# Supplementary Note: A Nanobody Interface on a Cupin Domain

## The target and its site

The target is a cupin domain-containing protein, and the sequence shown may be one domain of it. Cupins are a large protein family that shares a compact beta-barrel fold. The binder is a nanobody, a single antibody domain that contacts its target mainly through three loops, CDR1, CDR2 and CDR3. Residues are numbered sequentially along each chain as shown.

Target sequence: MDLLQGDDVLDDVLFVSLEEVCESEPFSGFKVRFVHTRFMTLAYWQVGAGSVLPVHRHPHEQVMNVVKGKFELTIENATRRLESGVVAVIPPDAEHYGRAITDCFIIDVFYPIREDLV

Starting binder: EVQLVESGGGLVQPGGSLRLSCAASGFTVRGATAAWFRQAPGKEREFVAESWFGGSPKYGASVVGRFTMSRDDSKNTVYLQMNSLRAEDTAVYYCAARILTPRYKLRDYWGQGTLVTVSS

Predicted structure:
Amino acid sequence: MDLLQGDDVLDDVLFVSLEEVCESEPFSGFKVRFVHTRFMTLAYWQVGAGSVLPVHRHPHEQVMNVVKGKFELTIENATRRLESGVVAVIPPDAEHYGRAITDCFIIDVFYPIREDLV
Amino acid sequence: EVQLVESGGGLVQPGGSLRLSCAASGFTVRGATAAWFRQAPGKEREFVAESWFGGSPKYGASVVGRFTMSRDDSKNTVYLQMNSLRAEDTAVYYCAARILTPRYKLRDYWGQGTLVTVSS
Repeated sequence: MDLLQGDDVLDDVLFVSLEEVCESEPFSGFKVRFVHTRFMTLAYWQVGAGSVLPVHRHPHEQVMNVVKGKFELTIENATRRLESGVVAVIPPDAEHYGRAITDCFIIDVFYPIREDLV
Repeated sequence: EVQLVESGGGLVQPGGSLRLSCAASGFTVRGATAAWFRQAPGKEREFVAESWFGGSPKYGASVVGRFTMSRDDSKNTVYLQMNSLRAEDTAVYYCAARILTPRYKLRDYWGQGTLVTVSS
């Protein structure tokens, strides 16, 4: 929905079919669909086994949910293997990086909206 | 404010050894693909070594068995140990790191280089 126009951020009610959302691959092995709402951004990742998430940071708080698969994530100095049932909360501006151990399906939630990605 | 600073270059005799250092600032080097490249006068830049924390370092064919790449996470520094040096190893050696921008773009950063001269 947010991929279509910016005024969708102002809608009171919104239904989004993910299959209609453009998929992109911003870096090798990380395919993504973004859904931007008034206040937050959701990212739906399909990640290939062995794919590397290089070190980065951003001012948005991020909640990472590994729905399927196993993903090793390091936030600052803390490393965890994430899988279904484990939620990672990445504070604003916290440096993070990782690697997919298996093929993964990951849902990230960002607050506030990732205007830098619209 | 990402910065890579190489040090440890100099003049060394054939068969000698030298250790290069690359101090990183503005990011955690462990989370980056770090690499060494070199460029001899009049030649194209040549791959020397690379590593990421999840795997063994990889080496260029001309240096395998003689050069060893390592890291010290507590100092945010990568190293290149160069043994059995030859005249053809004379070059400016560059440290490089690949990180991700906030907008999910890969960005390569390079140091200024350090000169290694292998000469009698």

All structures and binding effects described here are computed, and none has been measured in a laboratory.

The starting binder is modelled on a largely greasy surface with a polar rim. CDR3 faces a pocket formed by target residues Pro26, Phe27, Phe34, Trp45 and Leu117, with Arg114 and Asp116 close by. CDR1 and CDR2 lie over a strand face that includes target Val52, Val55, Glu95, Tyr97, Gly98 and Arg99. Each mutant below is compared with the incumbent, the best design so far, which at first is the starting binder.

## CDR3 along Asp116 and Phe27

Introducing Arg98Ser and Arg103His into the binder is predicted to leave its affinity for the target about unchanged, so the incumbent stays. Binder Arg98 only grazes target Pro54, and the serine makes no lasting contact. The side chain of Arg103 hydrogen bonds to the backbone of target Asp116; His103 also hydrogen bonds to Asp116 and rests against it. Binder Leu106 moves from target Phe27 to Pro54. Histidine is still polar, which may be why the link to Asp116 survives.

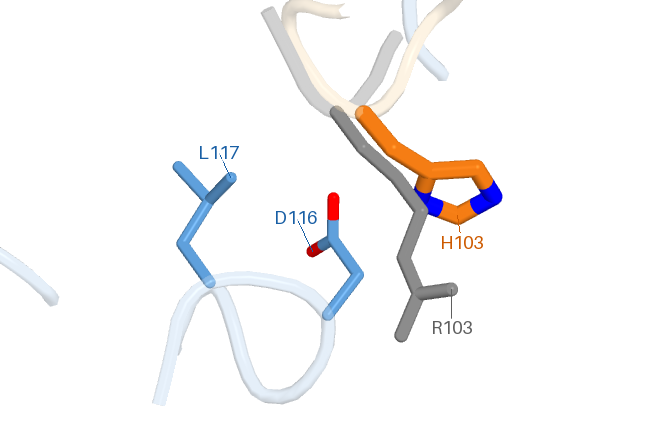
Arg103His beside target Asp116 and Leu117, with the old side chain in gray, the new one in orange and target residues in blue. Here and below, any dashes link polar atoms that lie close in one sampled model; the text counts only contacts that most of the models share.

Here is the takeaway for Arg30Trp, Pro102Ile, Arg103Tyr and Tyr104His together: predicted binding deteriorates sharply, and the incumbent is kept. In the incumbent, Arg30 hydrogen bonds to and packs against target Tyr97, the backbone of Pro102 hydrogen bonds to Arg114, Arg103 holds Asp116, and Tyr104 fills the greasy pocket. The mutant's placement is too uncertain for its contacts to be read. Histidine is smaller and more polar than tyrosine and may suit that pocket poorly, but four mutations arrive at once and none can be singled out.

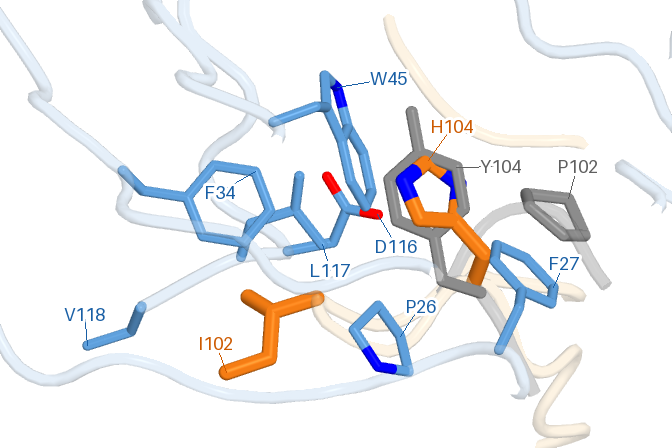
Tyr104His and Pro102Ile near target Phe27, Phe34, Trp45, Asp116 and Leu117.

It is the pair Arg103Pro and Leu106Phe whose consequences for binding are reported here: predicted binding worsens by a large margin, and the incumbent stands. Arg103 bonds to the backbone of target Asp116, while Leu106 packs against Phe27. The model gives no dependable arrangement for the replacements. Proline's rigid ring may restrict the loop at position 103, although the larger side chain at 106 could equally be involved.

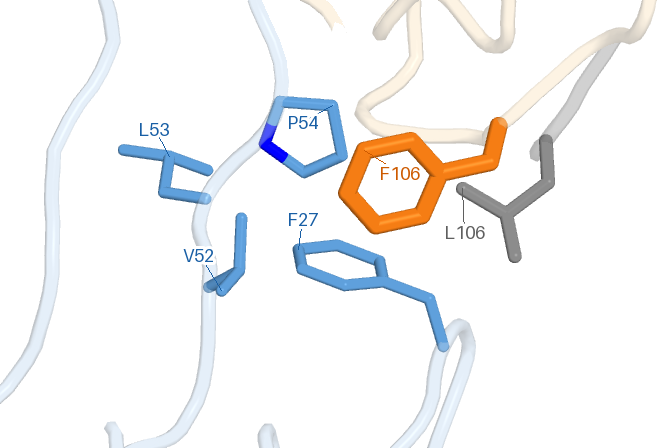
Leu106Phe, laid onto the earlier design's pose, near target Phe27, Val52, Leu53 and Pro54.

## CDR2 and CDR1 around Tyr97

Carrying Trp52Arg and Phe53Leu, the binder is probably no different from the incumbent in predicted affinity, and it is not carried forward. Binder Trp52 covers target Val52, Gly98 and Arg99, whereas Arg52 settles on nothing. Meanwhile position 53 widens its reach: the phenylalanine touches Tyr97 alone, and the leucine touches Tyr97, Gly98 and Arg99. The broader contact from Leu53 may offset what is lost at position 52.

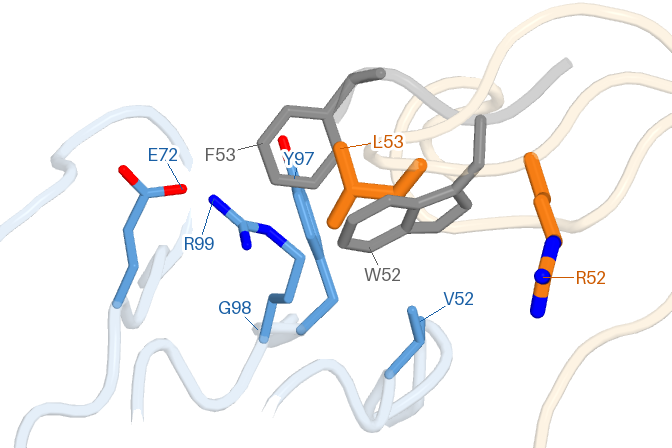
Phe53Leu and Trp52Arg near target Val52, Glu72, Tyr97, Gly98 and Arg99.

With Phe27Arg, Arg30Tyr, Ile99Leu and Leu106Ile in place, predicted binding falls steeply, so the incumbent remains. Binder Phe27 sits loosely near target Val55 and Glu95, Arg30 engages Tyr97, Ile99 packs against Val55, and Leu106 against Phe27. No trustworthy set of new contacts emerges. The mutations at 99 and 106 exchange similar greasy side chains, so the larger changes at 27 and 30 may matter more, but this mutant cannot separate them.

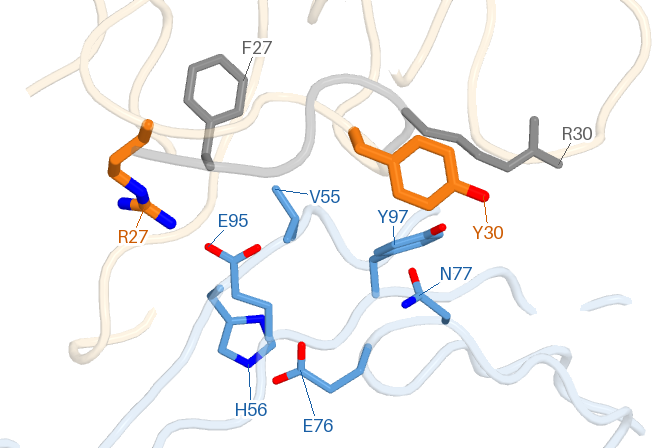
Arg30Tyr and Phe27Arg near target Val55, His56, Glu95 and Tyr97.

Introducing Val29Ile and Phe53Leu into the binder is predicted to leave its affinity for the target roughly where it was, and the incumbent is retained. Position 29 has no steady contact with the target before or after. At position 53, both the phenylalanine and the leucine pack against target Tyr97. Both mutations replace one greasy side chain with another, which probably explains the small effect.

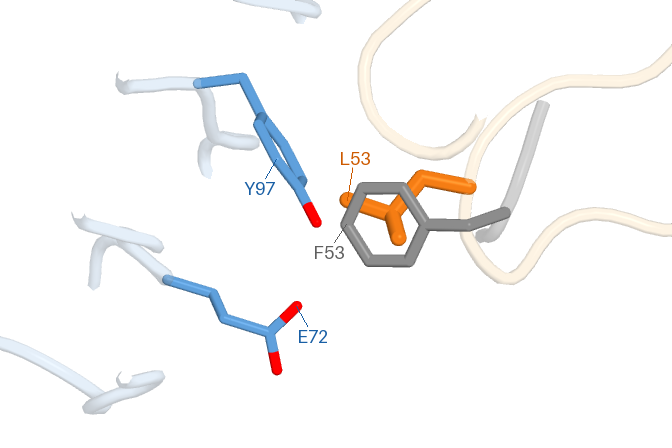
Phe53Leu near target Glu72 and Tyr97.

## Asp116 and the Val52 strand

Here is the takeaway for Val29Ile with Arg103Gly: predicted binding improves plainly, and this mutant becomes the incumbent. The arginine's side-chain bond to the backbone of target Asp116 gives way to a hydrogen bond from Gly103's own backbone to Asp116. Next door, Tyr104 gains a hydrogen bond to Arg114, while Pro102 loses its backbone bond to that residue. Ile29 still touches nothing steadily, so the glycine is the likelier source of the gain. Its small size may let the loop settle closer to the target.

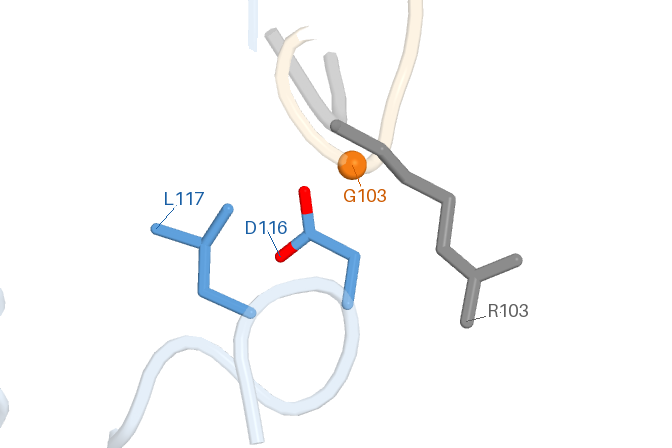
Arg103Gly beside target Asp116 and Leu117.

It is the set Thr33Ile, Trp52Phe, Phe53Leu and Ile99Val whose consequences for binding are reported here: predicted binding improves plainly again, and the mutant is the new incumbent. Binder Thr33 has no steady contact, but Ile33 packs against target Val52. Trp52, by now only skimming Val52, becomes a phenylalanine that packs against Val52 and Arg99. Leu53 narrows its predecessor's reach to Tyr97 alone, and Val99 keeps the contact with Val55. Exchanging a polar threonine for a greasy isoleucine beside Val52 may help, though the four contributions are not separated.

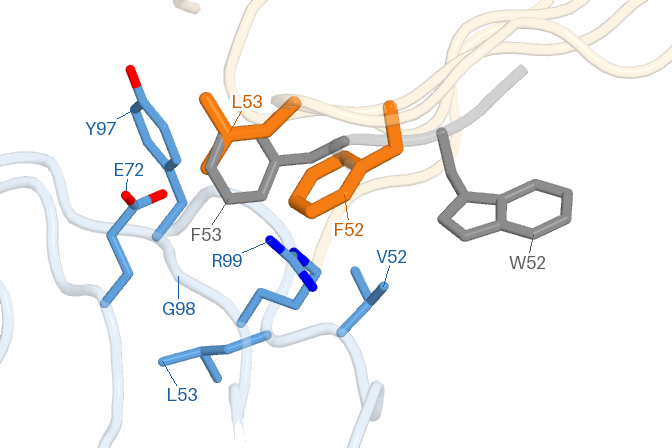
Phe53Leu and Trp52Phe near target Val52, Tyr97, Gly98 and Arg99.

Carrying Ala32Val and Gly103Trp, the binder is probably far weaker than the incumbent, by prediction, and is set aside. Ala32 merely brushes target Val55, while Gly103 hydrogen bonds to Asp116 through its backbone. The modelled complex is too unsure to show what replaces these contacts. Tryptophan is very large for a spot where a glycine lies close to the target, and crowding there may contribute.

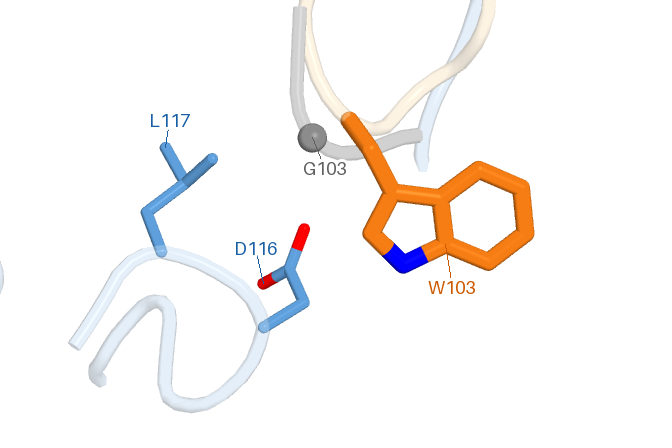
Gly103Trp beside target Asp116 and Leu117.

With Thr28Asn, Phe52Trp, Gly103Ile and Tyr104Trp in place, predicted binding drops heavily, and the incumbent holds its position. Thr28 makes two hydrogen bonds to target Glu95, one of them through its backbone; Asn28 makes neither and only hovers nearby. Trp52 adds Gly98 to the contacts with Val52 and Arg99. Ile103 gives up the backbone bond to Asp116 and packs against Asp116 and Leu117 instead. Trp104 still fills the pocket and adds Phe110, but its hydrogen bond goes to His56 rather than Arg114. Pro102 regains a backbone bond to Arg114 and loses its packing on Asp116. The missing bonds to Glu95 may weigh most, yet the mixture leaves this open.

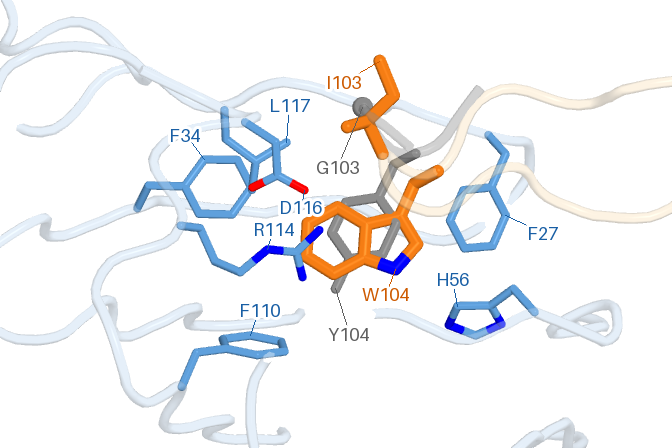
Tyr104Trp and Gly103Ile near target Phe27, Phe34, His56, Arg114 and Asp116.

## The Val55 edge

Introducing Gly31Asn and Leu100Lys into the binder is predicted to decrease its affinity for the target greatly, so the incumbent is unchanged. Gly31 and Leu100 both hydrogen bond, backbone to backbone, with target Val55, and the Leu100 side chain also covers Phe27, Pro54 and His56. The new contacts cannot be read with any confidence. A charged lysine is a poor match for the greasy surface that the leucine covers, which may explain part of the loss.

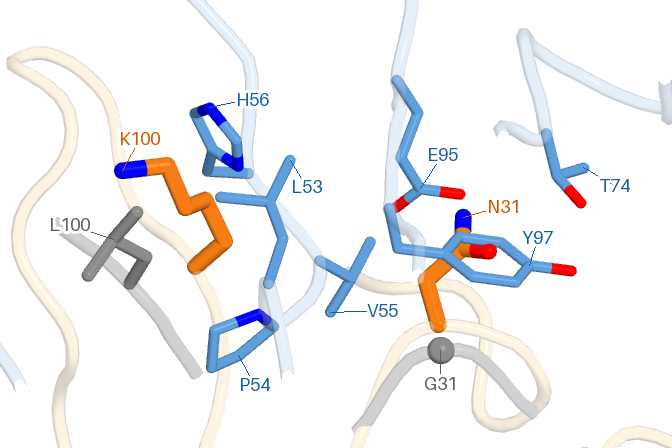
Leu100Lys and Gly31Asn, laid onto the earlier design's pose, near target Pro54, Val55, His56, Glu95 and Tyr97.

Here is the takeaway for Phe27Asn and Gly31Ile: predicted binding deteriorates severely, and the incumbent stays. Binder Phe27 has only loose contact with target Val55 and Glu95, while Gly31 pairs its backbone with Val55. The model does not commit to a position for the mutant. Isoleucine adds bulk where the glycine backbone runs close to the target, and this may disturb the pairing, although Phe27Asn is not ruled out.

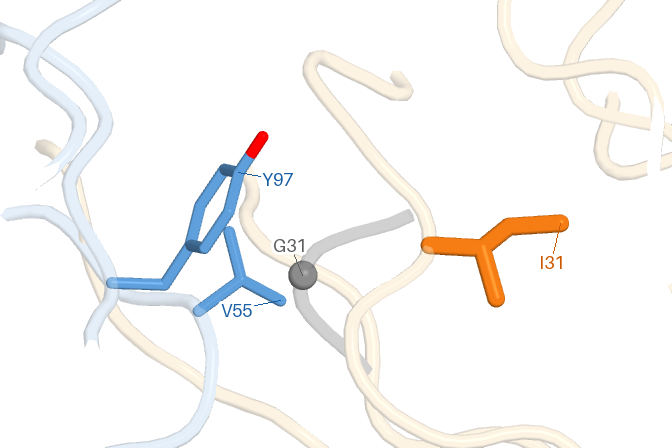
Gly31Ile, laid onto the earlier design's pose, near target Val55 and Tyr97.

It is Leu53Arg with Leu100Pro whose consequences for binding are reported here: predicted binding worsens dramatically, and the incumbent is kept. Leu53 packs against target Tyr97, and Leu100 combines its greasy contacts with the backbone pairing to Val55. What follows the mutations is unclear in the model. Proline is less able than other residues to hydrogen bond through its backbone, so the pairing at position 100 may suffer.

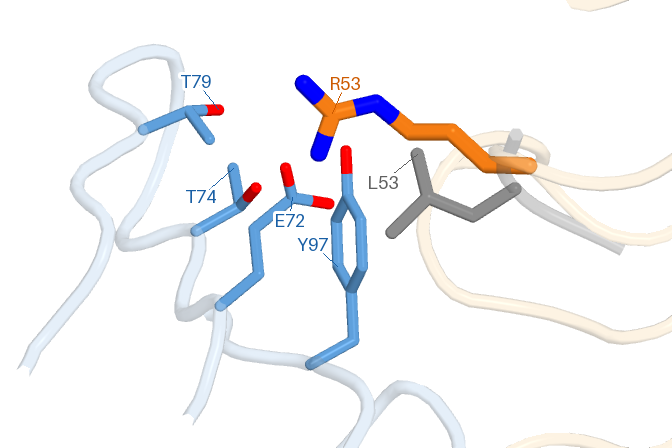
Leu53Arg, laid onto the earlier design's pose, near target Glu72, Thr74, Thr79 and Tyr97.

Carrying Arg30Lys and Leu100Ser, the binder is probably much weaker than the incumbent, again by prediction, and goes no further. Arg30 packs against target Tyr97, which Lys30 scarcely reaches. Ser100 keeps the backbone pairing with Val55 and the contacts with Phe27 and His56, but loses Pro54. Ile33 also lets go of Val52, and Pro102 of Asp116. Serine is smaller and more polar than leucine and may cover this greasy patch less well.

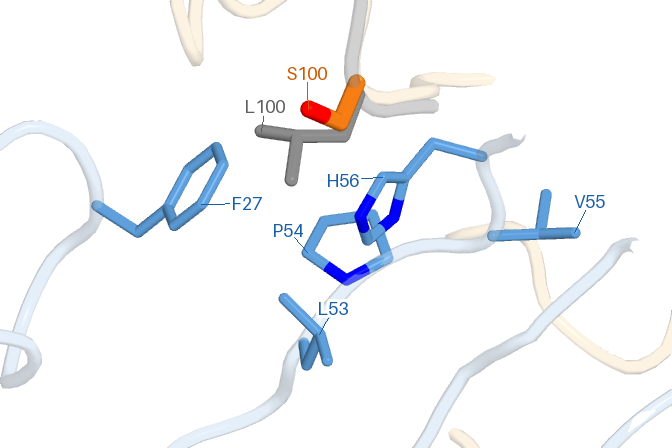
Leu100Ser near target Phe27, Pro54, Val55 and His56.

## The aromatic pocket and the strand face

With Phe52Gln, Leu53Phe, Leu100Ala and Tyr104Leu in place, predicted binding falls far below the incumbent, which remains. Gln52 keeps target Val52 but not Arg99, while Phe53 extends from Tyr97 to Glu72 and Arg99. Ala100 retains its backbone pairing yet loses Pro54. Leu104 stays in the pocket without touching Trp45 or hydrogen bonding to Arg114. Ile33 and Pro102 lose their packing on Val52 and Asp116. Leucine has no polar group to replace tyrosine's, a plausible part of the cost.

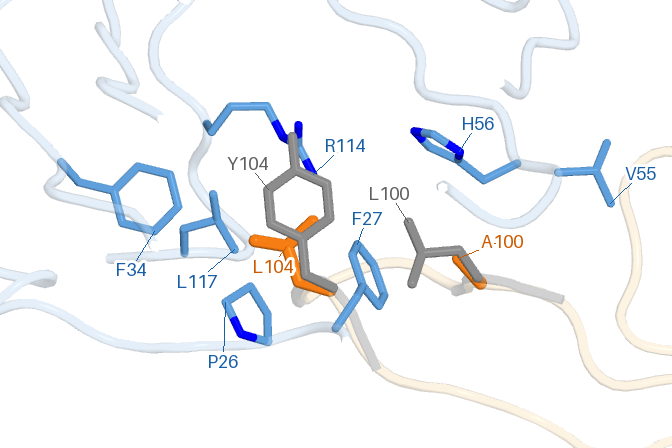
Tyr104Leu and Leu100Ala near target Phe27, Phe34, Val55, Arg114 and Leu117.

Introducing Phe27Trp and Ala32Pro into the binder is predicted to decrease its affinity for the target strongly, and the incumbent stands. Trp27 gains packing on target Val55, His56 and Arg57, while Pro32 stays loosely near Val55. In exchange, the backbone bonds from Thr28 to Glu95 and from Gly31 to Val55 disappear, as does the packing of Pro102 on Asp116. The bulk of tryptophan or the stiffness of proline may push CDR1 out of place.

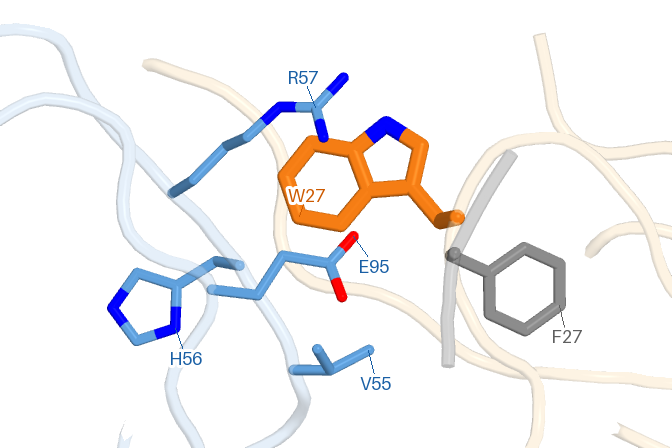
Phe27Trp near target Val55, His56, Arg57 and Glu95.

Here is the takeaway for Thr28Tyr, Gly31Met, Leu53Val and Tyr104Val: predicted binding deteriorates profoundly, and the incumbent is retained. These positions supply the bonds to target Glu95, the pairing with Val55, the packing on Tyr97, and the pocket contacts with the bond to Arg114. No reliable picture of the mutant is available. Valine is much smaller than tyrosine and may leave the pocket underfilled, but the other three changes are confounded with it.

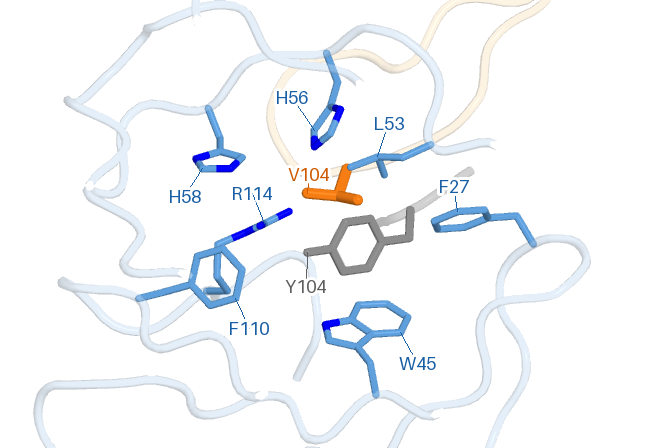
Tyr104Val, laid onto the earlier design's pose, near target Phe27, Trp45, Phe110 and Arg114.

It is Leu53Trp with Gly54Tyr whose consequences for binding are reported here: predicted binding improves plainly, and the mutant becomes the incumbent. Leu53 touches only target Tyr97, whereas Trp53 packs against Val52, Tyr97 and Gly98. Gly54 has no steady contact, and Tyr54 packs against Val52 and Arg99. Arg30 regains a hydrogen bond to Tyr97, and Leu106 adds Pro54. Two large aromatic side chains probably cover more of the strand face, though their shares are not resolved.

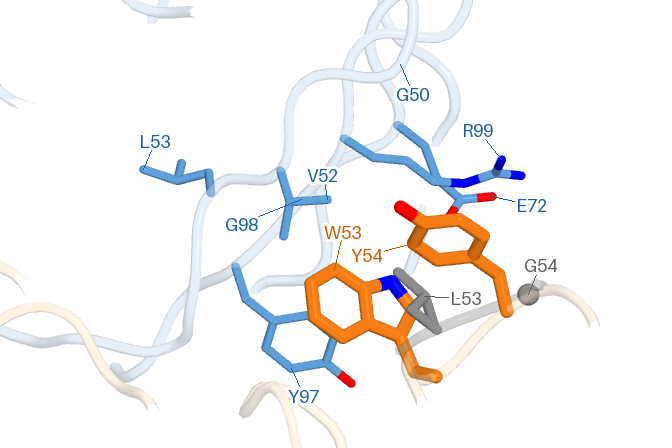
Leu53Trp and Gly54Tyr near target Val52, Tyr97, Gly98 and Arg99.

## The resulting interface

This last mutant is the best design overall and is predicted to bind far more strongly than the starting binder. It differs from the start by Val29Ile, Thr33Ile, Trp52Phe, Phe53Trp, Gly54Tyr, Ile99Val and Arg103Gly.

Final binder: EVQLVESGGGLVQPGGSLRLSCAASGFTIRGAIAAWFRQAPGKEREFVAESFWYGSPKYGASVVGRFTMSRDDSKNTVYLQMNSLRAEDTAVYYCAARVLTPGYKLRDYWGQGTLVTVSS

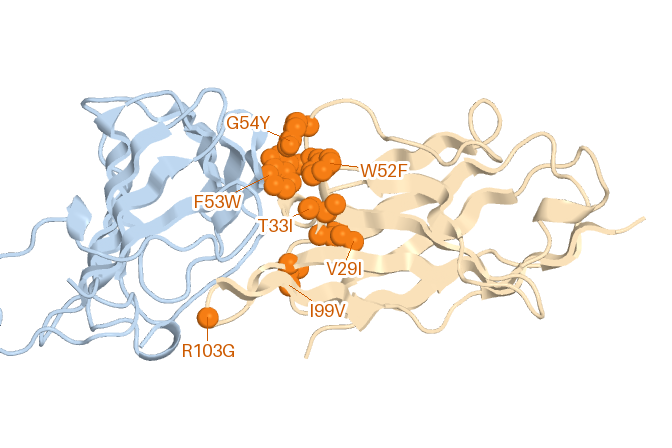
The whole final complex, with the target in pale blue, the binder in pale orange and the side chains that differ from the start as orange spheres.

## What this target wants from a binder

The predictions favor an aromatic side chain with a polar group at binder position 104, where tyrosine fills the pocket around target Phe27, Phe34 and Trp45 and bonds to Arg114. Histidine, leucine, valine and even tryptophan all appear there in much weaker mutants, though always with other mutations. At position 100, leucine suits the greasy patch and pairs with Val55; lysine, proline, serine and alanine all coincide with large losses.

In CDR1, the predictions favor keeping Thr28 for Glu95, Arg30 for Tyr97, and Gly31 for its backbone pairing with Val55. Every replacement tried at these positions belongs to a much weaker mutant, but none is tested alone. A greasy residue at position 33 looks useful against Val52.

CDR2 is more forgiving. Position 52 tolerates several side chains, and phenylalanine serves in the best design. At position 53, leucine is acceptable, and tryptophan joined by Tyr54 looks better, covering the strand from Val52 to Arg99. At position 103, the predictions favor glycine beside Asp116 and tolerate histidine in place of the original arginine, while tyrosine, proline, tryptophan and isoleucine are best avoided. That caution remains provisional, because each of them is tried only in company.